Nanobody mutants against a Pseudoalteromonas ulvae HPt domain-containing protein

The target was an HPt domain-containing protein from Pseudoalteromonas ulvae: MFEQTIVQQLKVDVGDELSKSLMNVFINESTKIVEQLLSLPIDDQQVILLSHSLKSSAKTYGALILGNLCEQIEMSAKAGDCDALSQAMADLPDIANKTFSQAIQFT

The starting nanobody, numbered sequentially, was: EVQLVESGGGLVQAGGSLRLSCAASGFTLSEATTYWYRQAPGKEREWVAAIYVGGGTSYADSVKGRFTISRDNSKNTVYLQMNSLKPEDTAVYYCNVVRKISEIYWASYWGQGTQVTVSS

Computed backbone of the complex, before any changes:
Amino acid sequence: MFEQTIVQQLKVDVGDELSKSLMNVFINESTKIVEQLLSLPIDDQQVILLSHSLKSSAKTYGALILGNLCEQIEMSAKAGDCDALSQAMADLPDIANKTFSQAIQFT
Amino acid sequence: EVQLVESGGGLVQAGGSLRLSCAASGFTLSEATTYWYRQAPGKEREWVAAIYVGGGTSYADSVKGRFTISRDNSKNTVYLQMNSLKPEDTAVYYCNVVRKISEIYWASYWGQGTQVTVSS
């Protein structure tokens, strides 16, 4: 779920303790966004904003599988492609669960 | 134990109607989002409809105006009313329920599927 070179670079850049604190912030904010995405109608305008925000933070922390899924959600929502959007949303619970399970190990 | 049981499929002529049911046990459907998907042989799974925690609904363009998703909380069951059925609607229909378990975990449950066959 995570690119190890990105996670290691975070630890180098900011130190172990701050990197753990930042990973906790990522988990806390990202789980809120996932819950919102799973609770909103897929044609809600907030889907675009939430998926964009989660894509950006996921890629920053090296959660590239989650980040790529959020890009698919964002692009599908912008296009009004409900079939593509719904397929991507169907994958979100499993990918988010695996991502956050691994993210906890970095805290 | 959590279970989802789909029912209501069958063989119907084009223009006919069917009502699918997704009955849940072990948790409350009003606290979860329920999706209907379908998969025809040799094709990718296709989203059909959703009913969200707050009761809002969404539909795929291919079924808008023909299909209606609803939830009966007293029976802990979600329905898919399918009217004006076409041969293109022939597929196995699955309910999928996504439920928050904790702050960091969402369970996704799938029913076994129910066959819908629309003859011309």
């Amino acid at each position: 779920m995570f690119e190890q070179t990105i996670v290691q670079q975070l630890k180098v850049d900011v130190g172990d303790e701050l990197s753990k604190s930042l990973m906790n912030v990522f988990i806390n904010e990202s789980t809120k966004i996932v819950e919102q995405l799973l609770s909103l109608p897929i044609d809600d305008q907030q889907v675009i904003l939430l998926s964009h925000s989660l894509k950006s933070s996921a890629k920053t922390y090296g959660a590239l599988i989650l980040g790529n899924l959020c890009e698919q959600i964002e692009m599908s929502a912008k296009a009004g492609d409900c079939d593509a959007l719904s397929q991507a949303m169907a994958d979100l619970p499993d990918i988010a669960n695996k991502t956050f399970s691994q993210a906890i190990q970095f805290t | 134990e959590v279970q989802l049981v789909e029912s209501g499929g069958g063989l119907v002529q084009a223009g006919g109607s069917l009502r699918l049911s997704c009955a849940a046990s072990g948790f409350t459907l009003s606290e979860a989002t329920t999706y209907w998907y379908r998969q025809a042989p040799g094709k990718e799974r296709e989203w059909v409809a959703a009913i969200y925690v707050g009761g809002g609904t969404s539909y795929a363009d291919s079924v808008k105006g023909r299909f209606t998703i609803s939830r009966d909380n007293s029976k802990n069951t979600v329905y898919l009313q399918m009217n004006s059925l076409k041969p293109e609607d022939t597929a196995v229909y699955y309910c999928n329920v996504v439920r928050k378990i904790s702050e960091i975990y969402w369970a996704s449950y799938w029913g076994q599927g129910t066959q819908v066959t629309v003859s011309s």

All structures and outcomes here came from comparing computed predictions, and none was measured.

The first mutant was W106T, in CDR3. The tryptophan had rested against target T31, V34, E35, L38 and F100, its backbone hydrogen-bonded to N97. Predicted binding after the swap was greatly reduced. The mutant could not be placed reliably, which suggested that threonine was too small to cover this largely nonpolar helical surface.

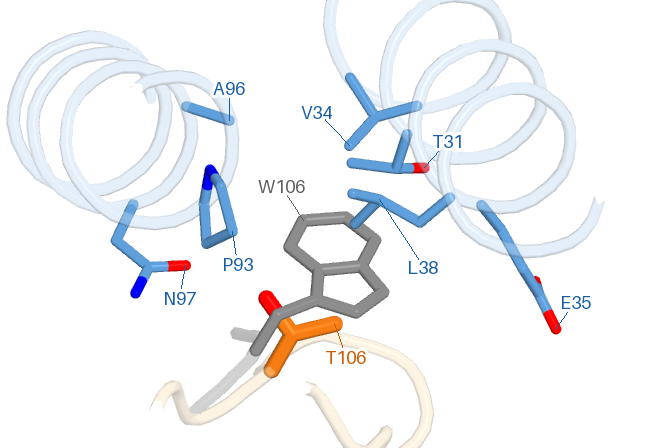
W106T laid onto the earlier pose, with the old side chain gray, the new one orange and target residues, including V34, E35 and L38, blue. These views use one predicted model apiece and draw its polar contacts as dashes; the description keeps to bonds found in a majority of the models.

Y105F removed the hydroxyl from a CDR3 tyrosine that lay against target N97. The binder was predicted to bind about as before, so the starting design remained the incumbent. Phenylalanine also reached target F100, S101 and I104, but the wider contact brought no evident gain.

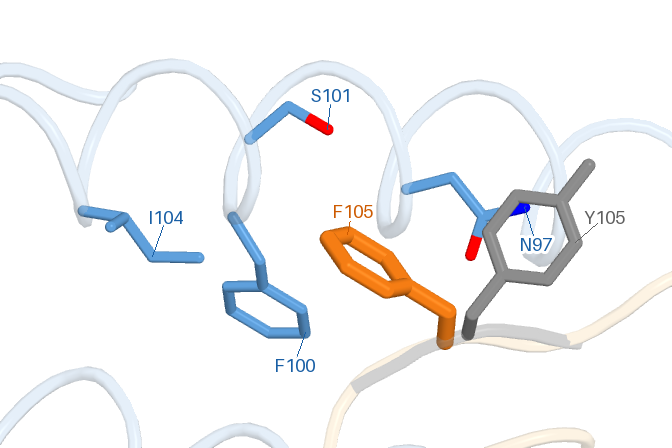
Y105F beside target N97, F100, S101 and I104.

Y52R replaced a CDR2 tyrosine that sat on target loop residues L40 and P41 and hydrogen-bonded to the I42 backbone. Were the binder to take it on, the expected result would be a large loss of binding. No dependable pose emerged, perhaps because a flexible, charged chain could not reproduce the ring's fit.

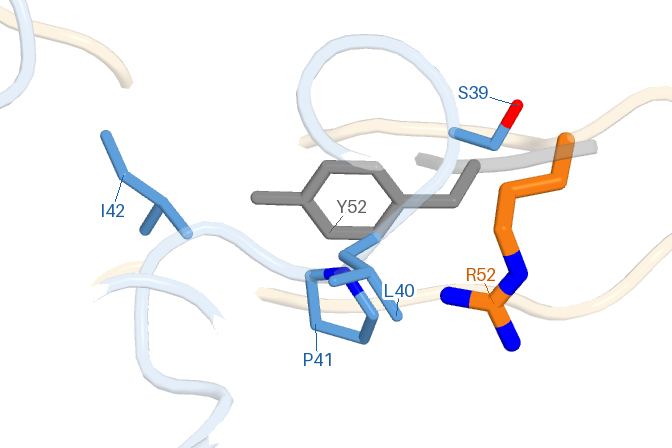
Y52R at target S39, L40, P41 and I42.

Y105I put a branched aliphatic residue in place of the ring touching target N97. Modelled binding afterwards was reduced. Isoleucine still met N97, and binder I104 gained target F100, so the contacts did not explain the loss.

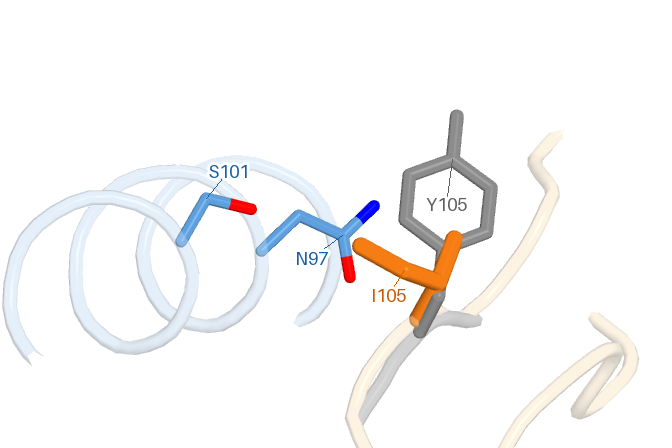
Y105I near target N97 and S101.

V98I+Y105Q changed two CDR3 residues, the valine against target L38 and P93 and the tyrosine against N97. The binder was now predicted to bind more readily, and this mutant became the incumbent. I98 kept the valine's partners, while Q105 kept N97 and added a hydrogen bond to target S101. Binder Y52 also gained target S39, and binder I104 gained F100. Fuller packing and the new bond were both plausible causes, which this mutant could not separate.

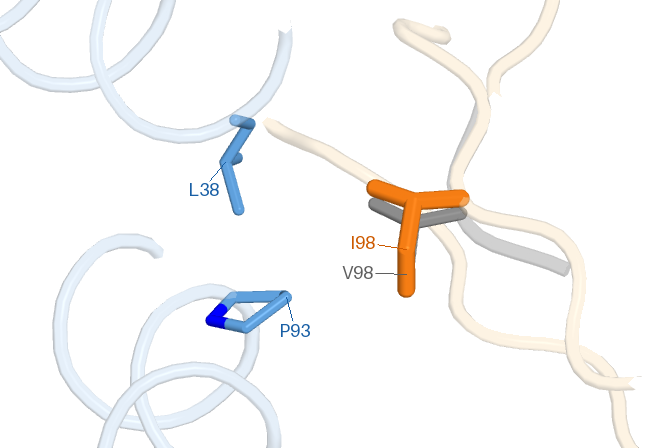
V98I against target L38 and P93.

S58R lengthened a CDR2 serine that only grazed target P41, I42 and D43. Adopting it would leave predicted binding about the same, and it was not kept. Arginine found no lasting partner, even with the target's acidic D43 nearby.

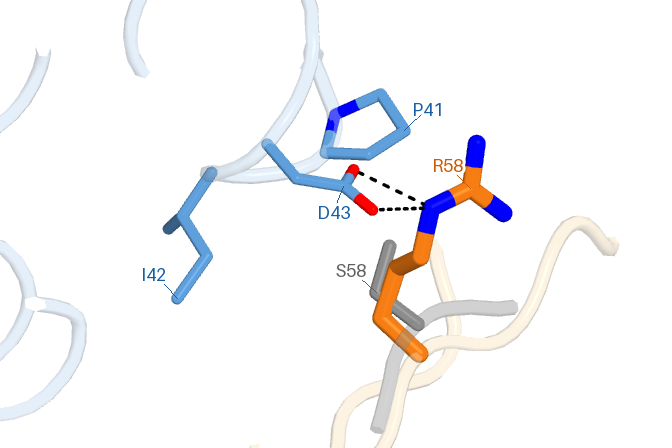
S58R near target P41, I42 and D43.

Y52W enlarged the ring that now touched target S39, L40 and P41 and bonded to the I42 backbone. Computed binding after the swap was reduced. Tryptophan lay against L40, P41 and I42 without the hydrogen bond, suggesting that extra surface could not replace a well-placed hydroxyl.

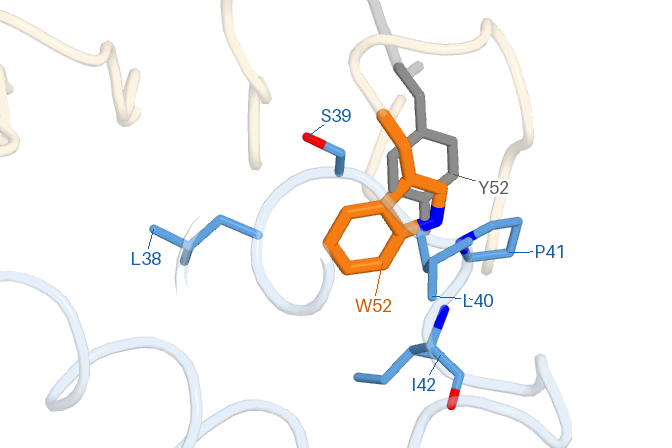
Y52W beside the target stretch from L38 to I42.

T33N altered a CDR1 threonine hydrogen-bonded to the backbone of target L38. With it, the binder was expected to bind more readily, and the swap was carried forward. Asparagine bonded to the backbones of both L38 and S39, so its longer amide probably suited these exposed groups. Framework R45 and W47 also gained hydrogen bonds to target Q87 and D83 respectively, while binder Y52 lost its packing against S39 and L40.

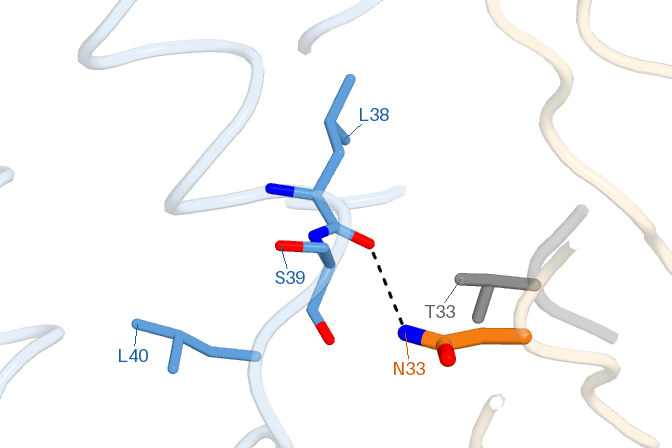
T33N beside target L38, S39 and L40.

Q105F replaced the glutamine that touched target N97 and bonded to S101. Were the binder to carry it, a loss of binding would be predicted. Phenylalanine contacted target N97, F100 and S101 but could not make the side-chain hydrogen bond, which appeared to be worth more here than added nonpolar contact.

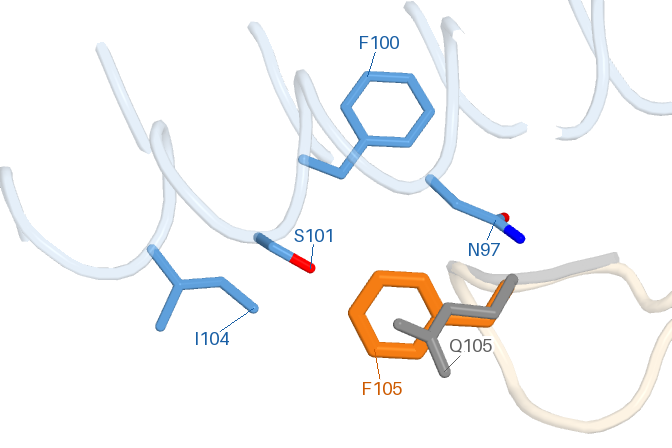
Q105F among target N97, F100, S101 and I104.

Y35V+Y52D exchanged two tyrosines. Y35 in CDR1 had brushed target L38 and I42, while Y52 had held P41 and the I42 backbone. Predicted binding after the pair was sharply reduced. V35 made no stable contact and D52 hardly reached P41. Although new contacts appeared elsewhere, binder N33, Y37 and R45 lost hydrogen bonds to target S39, S86 and Q87 respectively. Losing the grip on the loop was a likely cause, but either swap could have contributed.

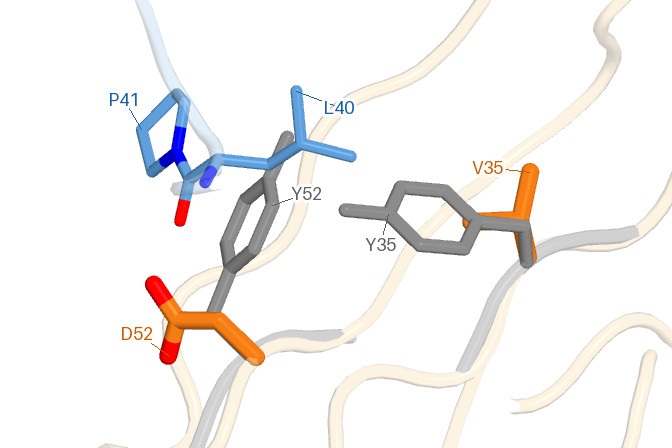
Y35V+Y52D near target L40 and P41, with the old binder laid onto the new pose.

A32S+I101Q changed one residue in CDR1 and one in CDR3, neither in sustained contact with the target. The binder was now modelled as binding more readily, and both swaps entered the incumbent. Neither new residue engaged the target. Target E35 traded its salt bridge with binder K100 for a hydrogen bond with W106, binder R45 lost a bond to Q87, and binder E46 came near the like-charged D83. These mixed changes did not explain the gain, though an indirect effect on loop shape was possible.

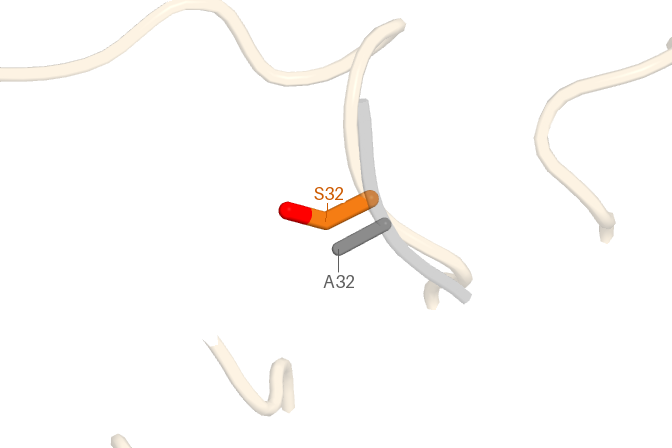
A32S, with no target residue close enough to be drawn.

I98V restored the original valine where isoleucine touched target L38 and P93. Taking it on would mean a large predicted loss of binding. Valine kept both partners, while target E35 switched from binder W106 back to K100. This reversion isolated the value of I98, whose extra carbon probably filled the nonpolar space more completely.

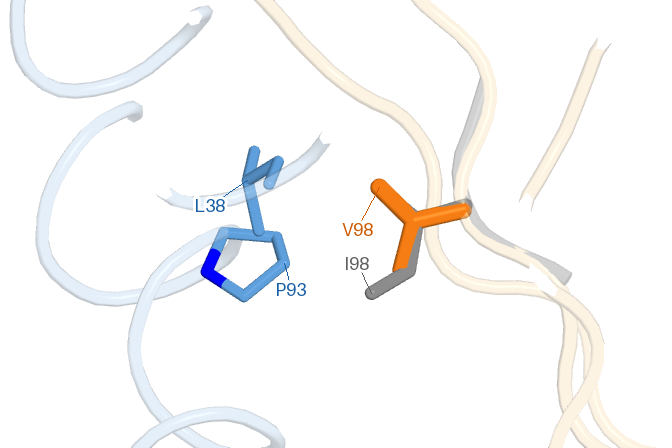
I98V against target L38 and P93.

N33Y+K100R replaced the asparagine bonded to the target's L38 and S39 backbones and a CDR3 lysine that now only skimmed E35. Computed binding afterwards was much reduced. Y33 lay against target E35 and S39 and bonded to E35, while R100 scarcely met T31 and E35. Both N33 backbone bonds were gone, as were framework bonds to target S86 and Q87. The bulky ring may have shifted the binder, although the swaps were not tested apart.

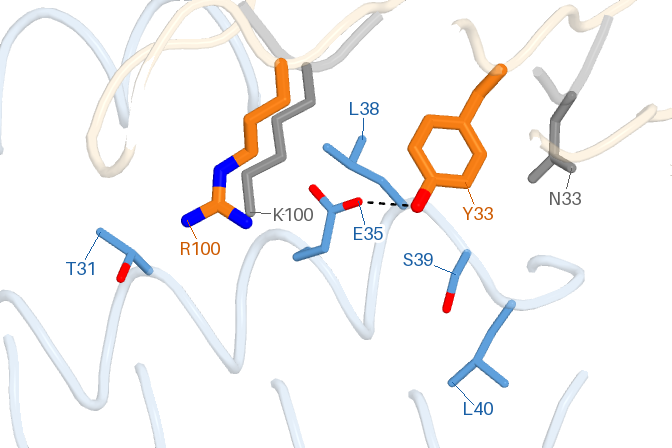
N33Y+K100R near target T31, E35, L38 and S39.

Y52W+K100S changed the tyrosine holding target P41 and the I42 backbone, along with the lysine at the edge of E35. This binder was predicted to bind far less readily. W52 touched P41 and I42 but again lacked the hydrogen bond, S100 stayed marginal, and binder R45 lost its backbone bond to target Q87. The direction matched Y52W alone, but the incumbent had changed since then, so the larger drop could not be assigned to K100S.

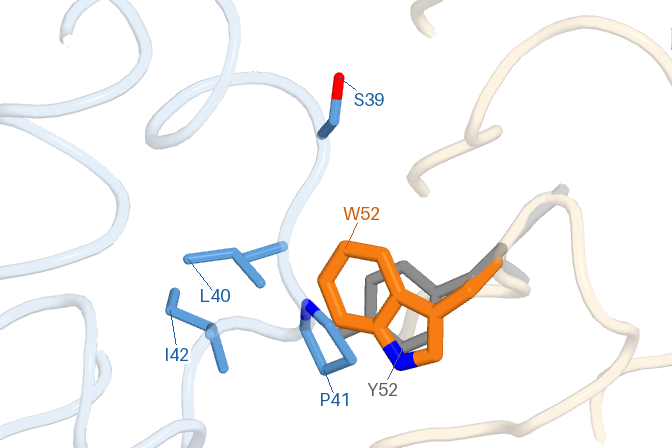
Y52W at target S39, L40, P41 and I42.

K100P put proline in place of the same lysine, with its faint contact to target E35. Were the binder to adopt it, essentially no change in binding would be expected, and the incumbent stood. Proline was just as peripheral, implying that this design did not need a positive charge there.

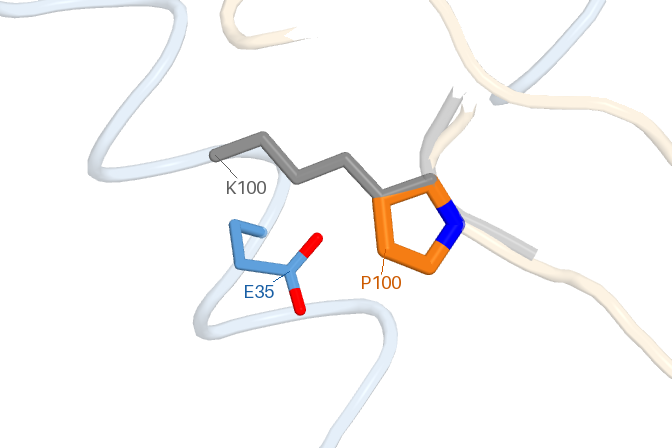
K100P near target E35.

Y52L+I104A replaced the tyrosine on target P41 and I42 and shortened the binder's I104, a CDR3 residue nestled against T31, F100 and the target's own I104. Modelled binding after the pair was greatly reduced. The complex had no trustworthy pose. Weakening two separate patches probably cost too much, though each swap's share remained unknown.

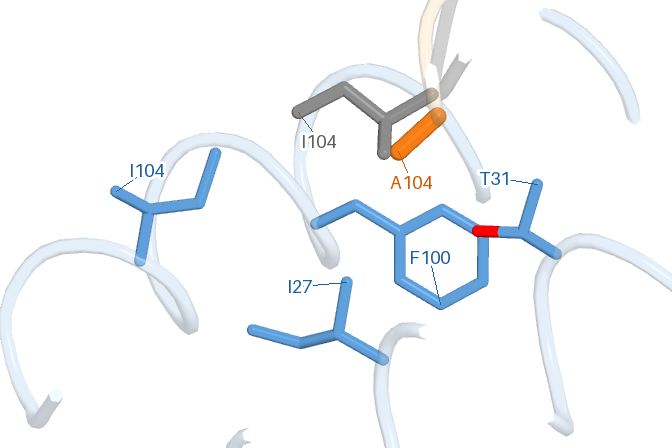
Binder I104A among target I27, T31, F100 and I104.

Y35G+E103D changed two residues with only glancing contacts, Y35 to target L38 and E103 in CDR3 to T31. The binder was then predicted to bind less readily. G35 had no regular partner, D103 stayed marginal, and binder Y37 lost its bond to the target's S86 backbone. That bond had also vanished in the mutant containing Y35V, hinting that Y35 supported its neighbors, although it was never swapped alone.

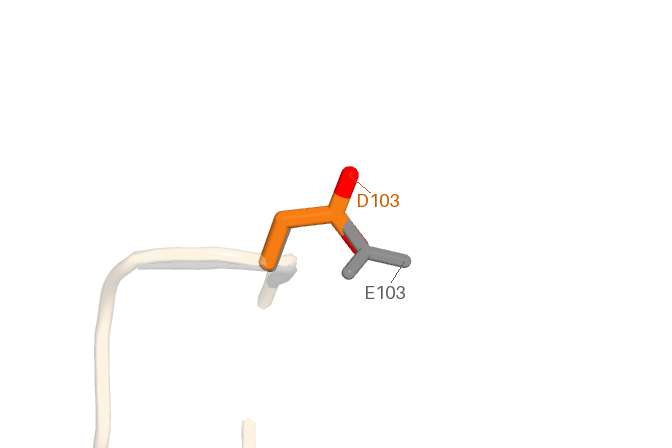
E103D, with no target residue close enough to be drawn.

The best design overall was A32S+T33N+V98I+I101Q+Y105Q, which had a confidently modelled interface and far better predicted binding than the start: EVQLVESGGGLVQAGGSLRLSCAASGFTLSESNTYWYRQAPGKEREWVAAIYVGGGTSYADSVKGRFTISRDNSKNTVYLQMNSLKPEDTAVYYCNVIRKQSEIQWASYWGQGTQVTVSS

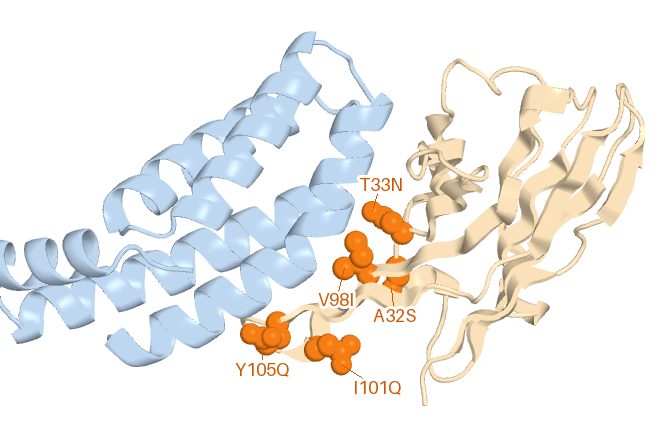
The final complex, with the target pale blue, the binder pale orange and the side chains that differ from the start as orange spheres.

On the target's helices, the predictions favored substantial nonpolar side chains from CDR3. Tryptophan at binder position 106 covered the surface around target V34, L38 and F100, and isoleucine clearly outperformed valine at 98, against L38 and P93. Binder I104 extended this packing, though its contribution was not isolated. Framework W47 lay against target I42, C82 and S86, with Y37 and R45 bonding to S86 and Q87, but none of these three binder residues was varied.

Around that core, the predictions favored side chains able to place specific hydrogen bonds: binder Y52 to the target's I42 backbone, N33 to the L38 and S39 backbones, and Q105 to S101. They disfavored every mutant that replaced Y52, as well as threonine at 106, nonpolar replacements for Q105 and, with less certain attribution, a bulky ring at 33 or removal of Y35. Positions 58 and 100 each tolerated a swap without benefit. Extra contact alone was a poor guide, since the target appeared to prefer snug nonpolar packing with these hydrogen bonds intact.